Scientist: The target is a bacterial DUF4313 domain-containing protein.

Target sequence: MIPTWIIHFIPCGQVSYHTHGLNAYGSLELELNLPLEPNQGSVFINLIANEIAEKGKRYRSGDREDDVFNLPVYLYETTPIQPSGSNDRVLRILFCDPAGRYPWEPECEGMYSRQLNVLEKKEMATLLHTRKNGDFHSGPN

Starting binder: GMRLRYRRSEDGLLVHLKVEDEEEGEPVVVIFAPDSEENYRRFVEVLMEHFGVELSEEEIRELAEILMELARTGDEALAEKFARKFEELRERQ

Modelled complex:
Amino acid sequence: MIPTWIIHFIPCGQVSYHTHGLNAYGSLELELNLPLEPNQGSVFINLIANEIAEKGKRYRSGDREDDVFNLPVYLYETTPIQPSGSNDRVLRILFCDPAGRYPWEPECEGMYSRQLNVLEKKEMATLLHTRKNGDFHSGPN
Amino acid sequence: GMRLRYRRSEDGLLVHLKVEDEEEGEPVVVIFAPDSEENYRRFVEVLMEHFGVELSEEEIRELAEILMELARTGDEALAEKFARKFEELRERQ
């Protein structure tokens, strides 16, 4: 499939990647906020974009994607770090740190922790807690 | 003023477009896209938003056509033409 979206790389301030064009597939645009080199950043965001465009996958806030990266990532609906327009929303792809800790977890460090601000960390933690409806044995893998 | 830099990826499948502020030297807008008219229009729209400029559909198409010719020919004078055209349209707001 030939991609019909572009990747906007923001190299200044907090390094960020986001897509323009995924709305044609019925999806919010994606955002990736790690200081990856441009070739790596574009590849990583496109891995999720292709799940949407080629496989028809639709992610909601709090969803986990287990099969695209070496470790699971989460999708989180929030306001983009560089707003465009008055009512802009994105799905941010959240990566764990090398020790497997996610940005809403207290020990997550460095650039991985900075994927979420303080309020977003609380919101994500609450969202995942609400989805745990009972003990640990109720959910799938 | 602005300056447009154009480059193709190593495999030739993606176009890298950078807009620089000549005063600062750092890129202001950087886009990676397949070489297509639709994606050049999206790039123009990103510039419109970044610089706070409103352009008509015809003006967007005209700018995208310059980028399509730049991609086909590699003629750097077209990058200069794009930048001048964008600034002229911006000044007539």

Every structure and outcome here is computed, and no binding has been measured.

The first trial is V29→I, on the binder's third strand, where valine only grazes the target's H8. Is it predicted to strengthen or weaken binding?

Colleague: Predicted to strengthen it, so it becomes the running best. Isoleucine also just brushes H8, but the binder's N39 gains packing against target T4 and a hydrogen bond to the W5 backbone. The benefit may be indirect, through how the binder settles.

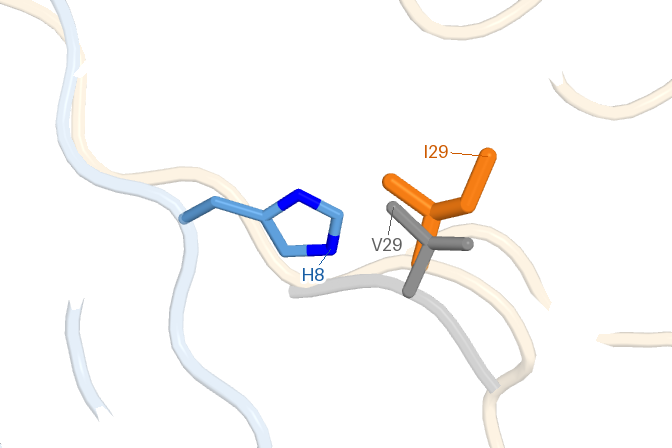
V29→I beside target H8, with the old side chain in gray, the new in orange and the target in blue. Each close-up shows one of several predicted models, with close polar atoms joined by dashes; the text counts only contacts that most of the models share.

Scientist: Next come F32→H and V46→R together. F32, on that strand, pairs its backbone with target I7 and packs against I7, F9, P38 and S42. V46, in the first helix, rests on target H20. What happens to the interaction?

Colleague: It is predicted to loosen greatly, and both edits are dropped. The model cannot place the binder reliably. Putting polar or charged groups at nonpolar contacts may be costly, but either edit could be responsible.

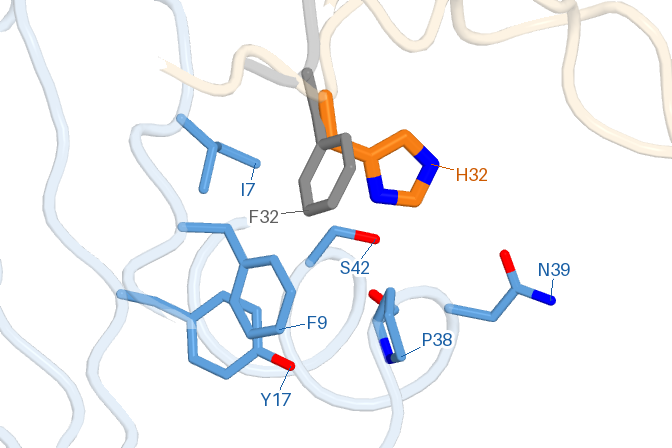
F32→H, laid onto the earlier pose, near target I7, F9, P38 and S42.

Scientist: Consider F32→M with N39→W. F32 has those same contacts, while N39, in the first helix, hydrogen-bonds to the backbone of target P3 and W5 and packs against T4 and I6. Is predicted binding increased, decreased or unchanged?

Colleague: Sharply decreased, with no dependable pose, so neither stays. Methionine gives up an aromatic ring, and bulky tryptophan cannot reproduce asparagine's amide bonding. This pair cannot separate the two effects.

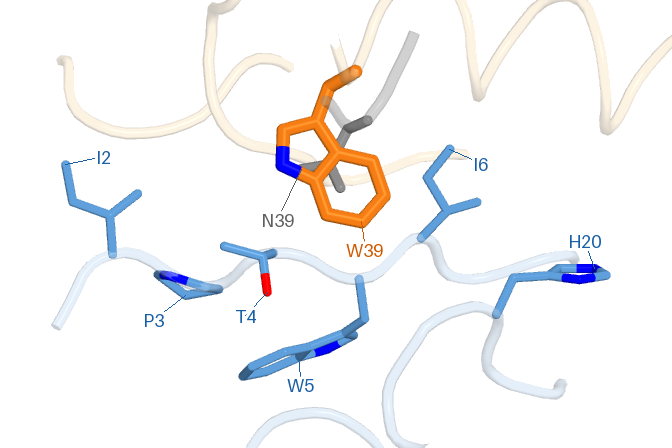
N39→W near target P3, T4, W5 and I6.

Scientist: Now A33→K and F43→W. A33, in the loop after the strand, packs against target I6, which the helix residue F43 scarcely reaches. Would you call the pair affinity-enhancing, affinity-reducing or affinity-neutral?

Colleague: Strongly affinity-reducing in the prediction, so the running best stands. The binding pose is again uncertain. Both side chains grow, so crowding is plausible, though we cannot tell at which position.

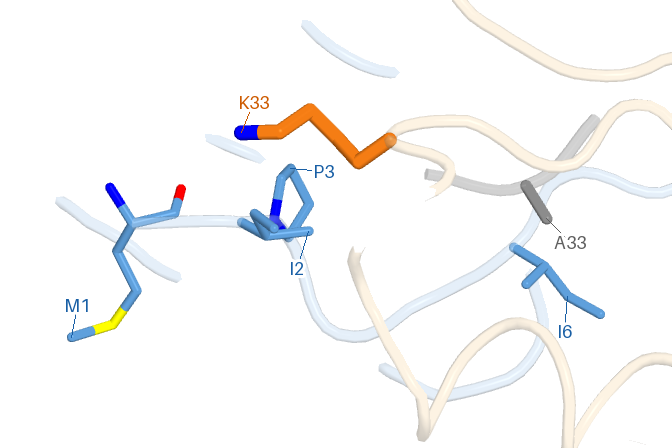
A33→K, laid onto the earlier pose, near target P3 and I6.

Scientist: E49→D shortens a helix residue that packs against target S84 and hydrogen-bonds to the G85 backbone. In which direction, if any, does predicted binding move?

Colleague: Upward, and this is the new running best. Aspartate keeps the charge but only skims S84 and G85, so the local contacts don't explain the gain. The binder's third strand also sits differently in this model, with I31 now reaching target I7 and F9.

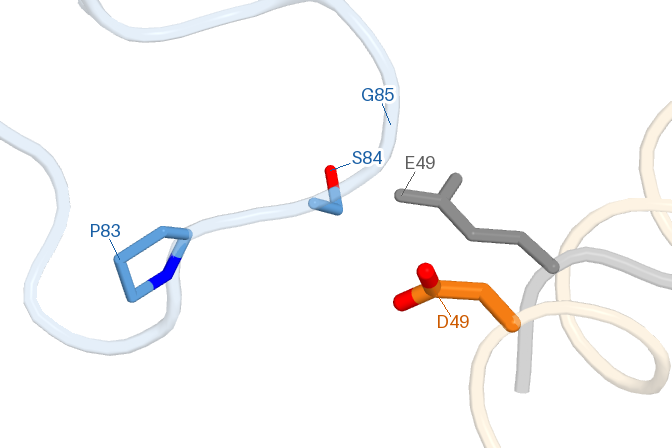
E49→D beside target P83, S84 and G85.

Scientist: Take F32→M alone. In the running best, F32 packs against target P3, W5, I7 and N46, and pairs its backbone with I7. Does the edit improve predicted binding?

Colleague: No, it makes it far worse and is rejected. Methionine packs only against I6, and this position loses its backbone bond. In this setting, the broad, rigid ring may help hold the strand against the target.

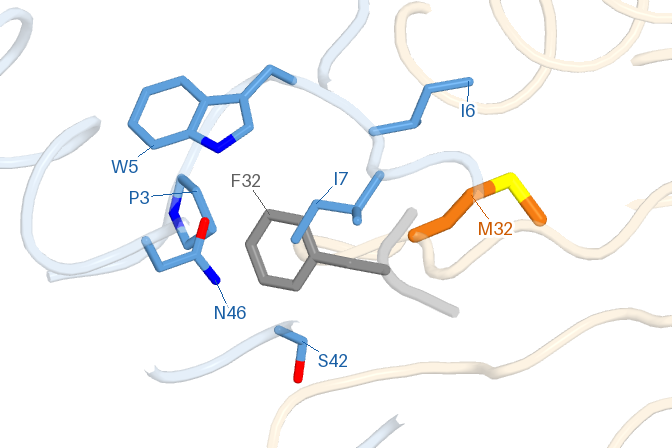
F32→M near target P3, W5, I6, I7 and N46.

Scientist: F32→L replaces the same ring, with its contacts to target P3, W5, I7 and N46. Is binding predicted to be stronger or weaker?

Colleague: Weaker, so phenylalanine stays. Leucine also contacts only I6, and the binder's N39 loses its bond to the target's P3 backbone. Being hydrophobic is apparently not enough to replace the ring in these surroundings.

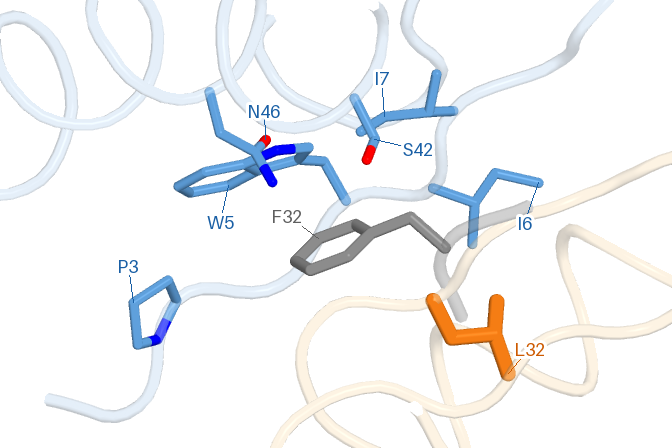
F32→L near target P3, W5, I6, I7 and N46.

Scientist: Next door is I31→M. I31 pairs its backbone with target I7 and packs against I7, F9, Y17, P38 and S42. What does that edit do to the interaction?

Colleague: It loosens it severely in the prediction, leaving no trustworthy pose, and is discarded. Isoleucine branches close to the backbone, which favors strands and gives it a compact shape. Flexible methionine probably fits this largely nonpolar patch less well.

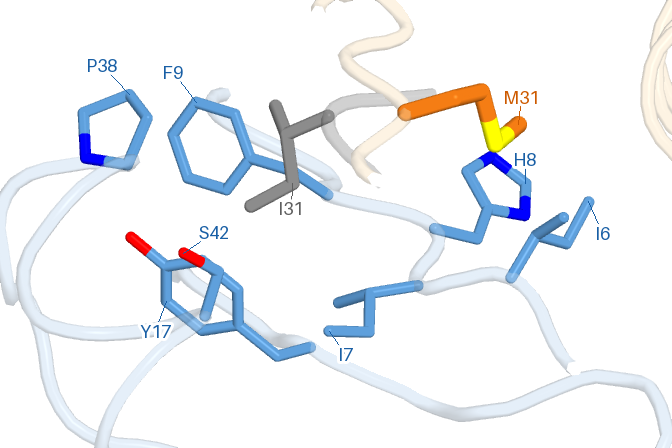
I31→M among target I7, F9, Y17, P38 and S42.

Scientist: How would you classify N39→Y? The asparagine bonds to the backbone of target P3 and W5 and packs against T4, W5 and I6.

Colleague: Predicted binding is greatly decreased, so N39 remains. No convincing arrangement of the complex emerges. A small amide can both donate and accept hydrogen bonds close to a backbone, whereas tyrosine probably crowds the site and holds its hydroxyl too far out.

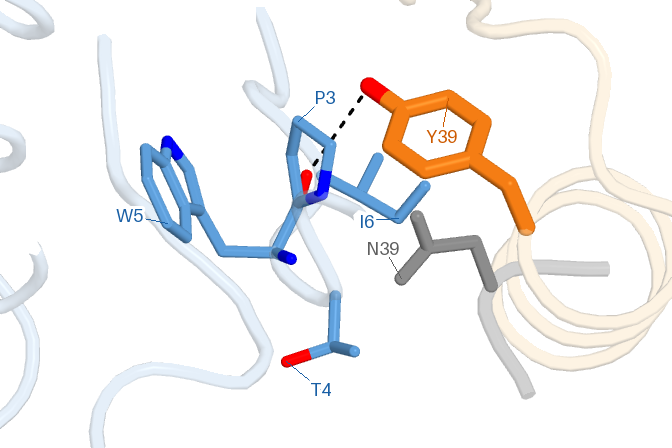
N39→Y near target P3, T4, W5 and I6.

Scientist: Now F32→M with R42→L. F32 still contacts target P3, W5, I7 and N46. R42, in the first helix, bonds to the target's T4 backbone and packs against I6, H20 and G21. Which category does this pair fall into?

Colleague: Affinity-enhancing, by prediction, and both edits enter the running best. M32 packs against I6, while L42 lies against T4, W5, I6 and G21. Since F32→M alone fares so badly on the same design, R42→L makes the difference, perhaps because nonpolar packing around I6 outweighs the lost hydrogen bond. Whether leucine needs methionine alongside it is unknown.

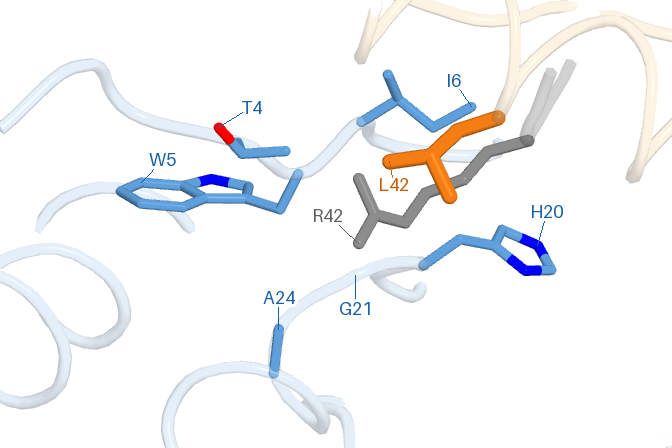
R42→L near target T4, W5, I6, H20 and G21.

Scientist: A33→N changes the loop alanine, which now only brushes target P3. Which way does predicted binding go?

Colleague: Upward, and the edit carries forward. Asparagine packs against P3. Its extra reach probably helps, and a small polar side chain often suits a partly exposed loop.

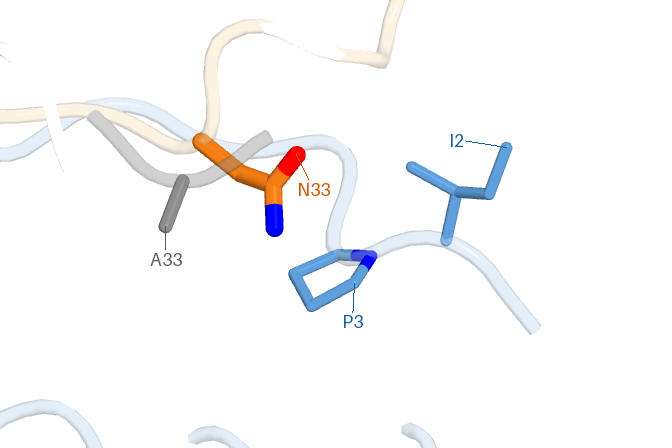
A33→N beside target I2 and P3.

Scientist: N33→L replaces that asparagine resting on target P3. Does it improve predicted binding?

Colleague: No, it makes it much worse, so N33 stays. Leucine packs against I6 instead. The binder's S36 loses its hydrogen bond and packing with target T4, and N39 loses its packing with W5. Leucine may pull the loop toward a nonpolar partner at its neighbors' expense.

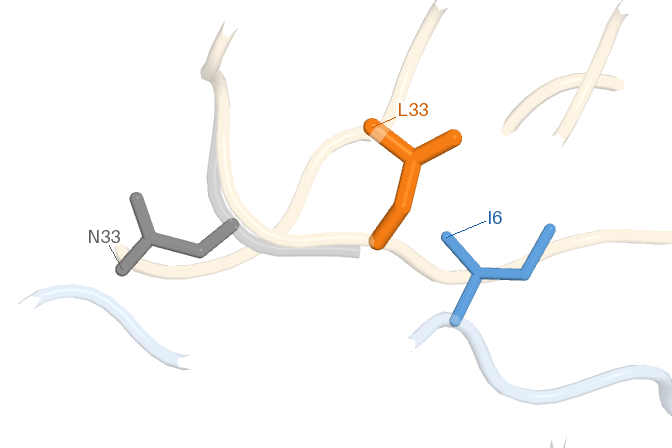
N33→L near target I6, with the old binder laid onto the new pose.

Scientist: D49→Y puts a ring where aspartate skims target S84 and G85. Is it predicted to strengthen or weaken binding?

Colleague: Neither; predicted binding stays about the same, and D49 is kept. Tyrosine packs against P83, S84 and G85, but extra contact with this part of the target seems to contribute little.

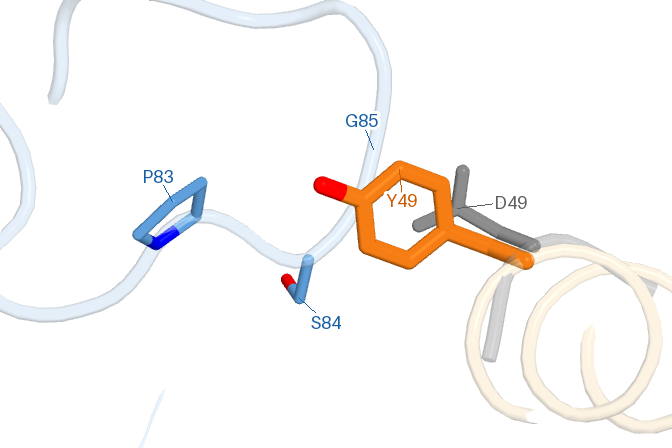
D49→Y beside target P83, S84 and G85.

Scientist: I29→V restores the original residue. I29 now pairs its backbone with target F9 and packs against F9 and P11. What happens to the interaction?

Colleague: Nothing notable; it is predicted to hold, and the running best keeps I29. Valine retains the backbone bond and the F9 packing, losing only P11. Both residues suit strands, and isoleucine's earlier advantage apparently depends on the rest of the design.

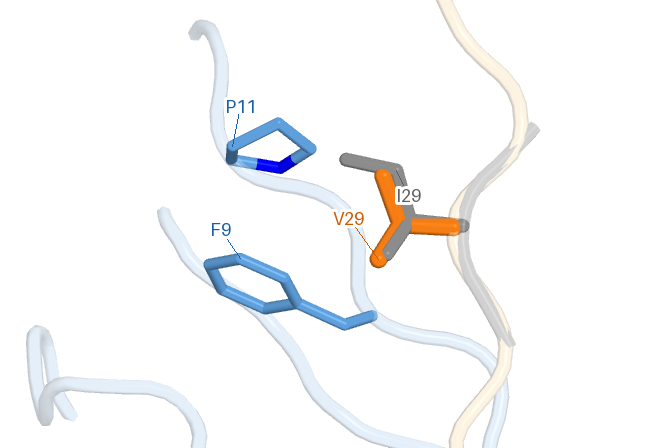
I29→V beside target F9 and P11.

Scientist: Consider L14→Q with V30→A. The loop residue L14 lies at the fringe of target S42 and N46, and the strand residue V30 packs against target I6. Is predicted binding increased, decreased or unchanged?

Colleague: Essentially unchanged, and neither edit is adopted. Q14 lightly touches I7, S42 and N46, and A30 grazes I6 and I7. Neither original side chain seems critical, although opposing effects could cancel.

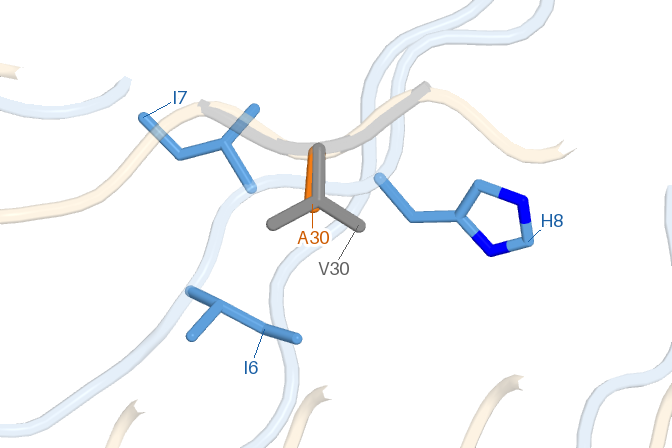
V30→A near target I6, I7 and H8.

Scientist: N39→D keeps the size of the residue that bonds to the backbone of target P3 and W5 and packs against T4, W5 and I6. Is it affinity-enhancing, affinity-reducing or affinity-neutral?

Colleague: It is predicted to be strongly affinity-reducing, and is rejected. Aspartate bonds to T4 and the W5 backbone and packs against I6, but the P3 bond disappears. The binder's N33 loses its packing with P3, and S36 with T4, although I31 gains some with I7. Aspartate adds a charge and lacks the amide's hydrogen-bond donor, so size alone probably cannot satisfy this site.

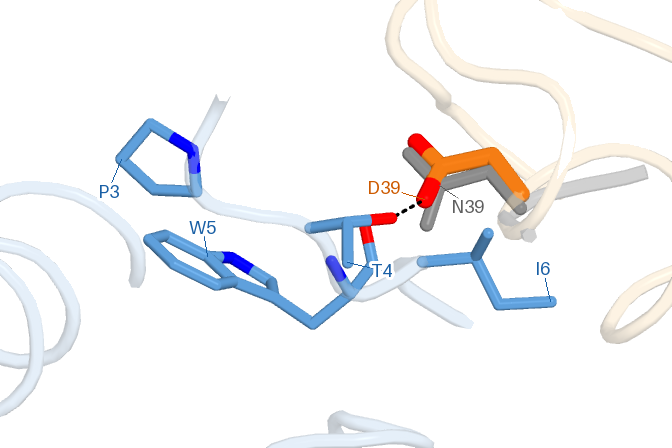
N39→D near target P3, T4, W5 and I6.

Scientist: E10→D shortens a binder loop residue that just reaches the target's own N39. Does predicted binding move in either direction?

Colleague: There is no real change, so E10 remains. Aspartate makes no consistent contact with the target, suggesting that the original touch matters little.

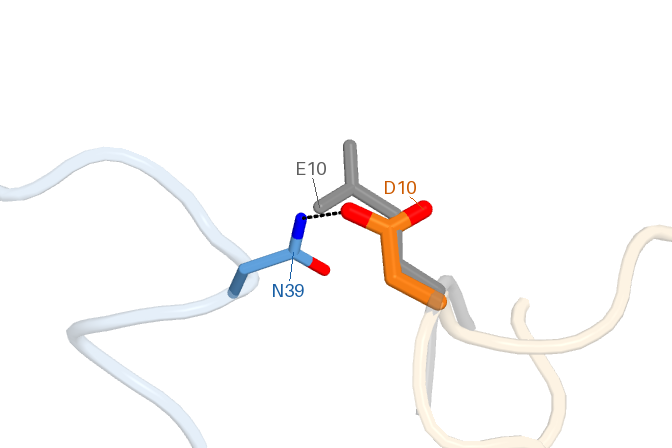
E10→D near target N39.

Scientist: Which design comes out best overall?

Colleague: The one carrying V29→I, F32→M, A33→N, R42→L and E49→D. It is predicted to bind far better than the start, with a confidently modelled interface.

Final binder: GMRLRYRRSEDGLLVHLKVEDEEEGEPVIVIMNPDSEENYRLFVEVLMDHFGVELSEEEIRELAEILMELARTGDEALAEKFARKFEELRERQ

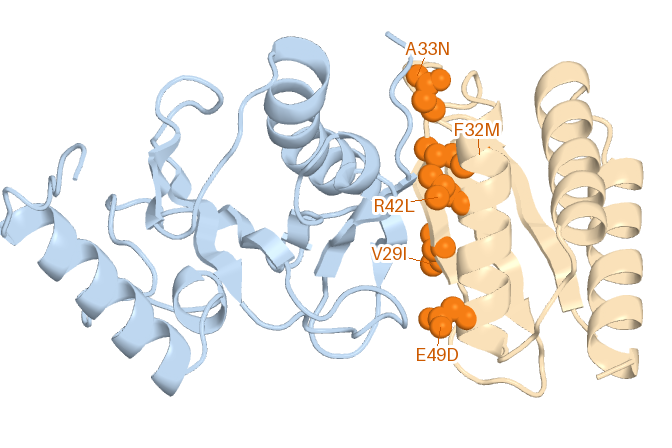
The final complex, with the target in pale blue, the binder in pale orange and the changed side chains as orange spheres.

Scientist: What does this target want from a binder?

Colleague: The predictions favor a strand that pairs with the target's backbone at I7 and F9, through binder positions 31 and 29. Position 31 favors isoleucine, packed against target P38 and S42, while 29 accepts isoleucine or valine in the final design.

They also favor nonpolar packing around target I6, supplied by the binder's V30, M32 and L42, with V46 against target H20. Along the target's P3 to W5 stretch, small, uncharged polar side chains fare best: N33 rests on P3, S36 bonds to T4, and N39 bonds to the backbone of P3 and W5.

The predictions argue against bulk or negative charge at binder position 39, methionine at 31 and leucine at 33. They also disfavor swapping F32 for methionine or leucine while arginine remains at 42. Extra packing from position 49 onto the target's P83 to G85 loop brings no evident gain.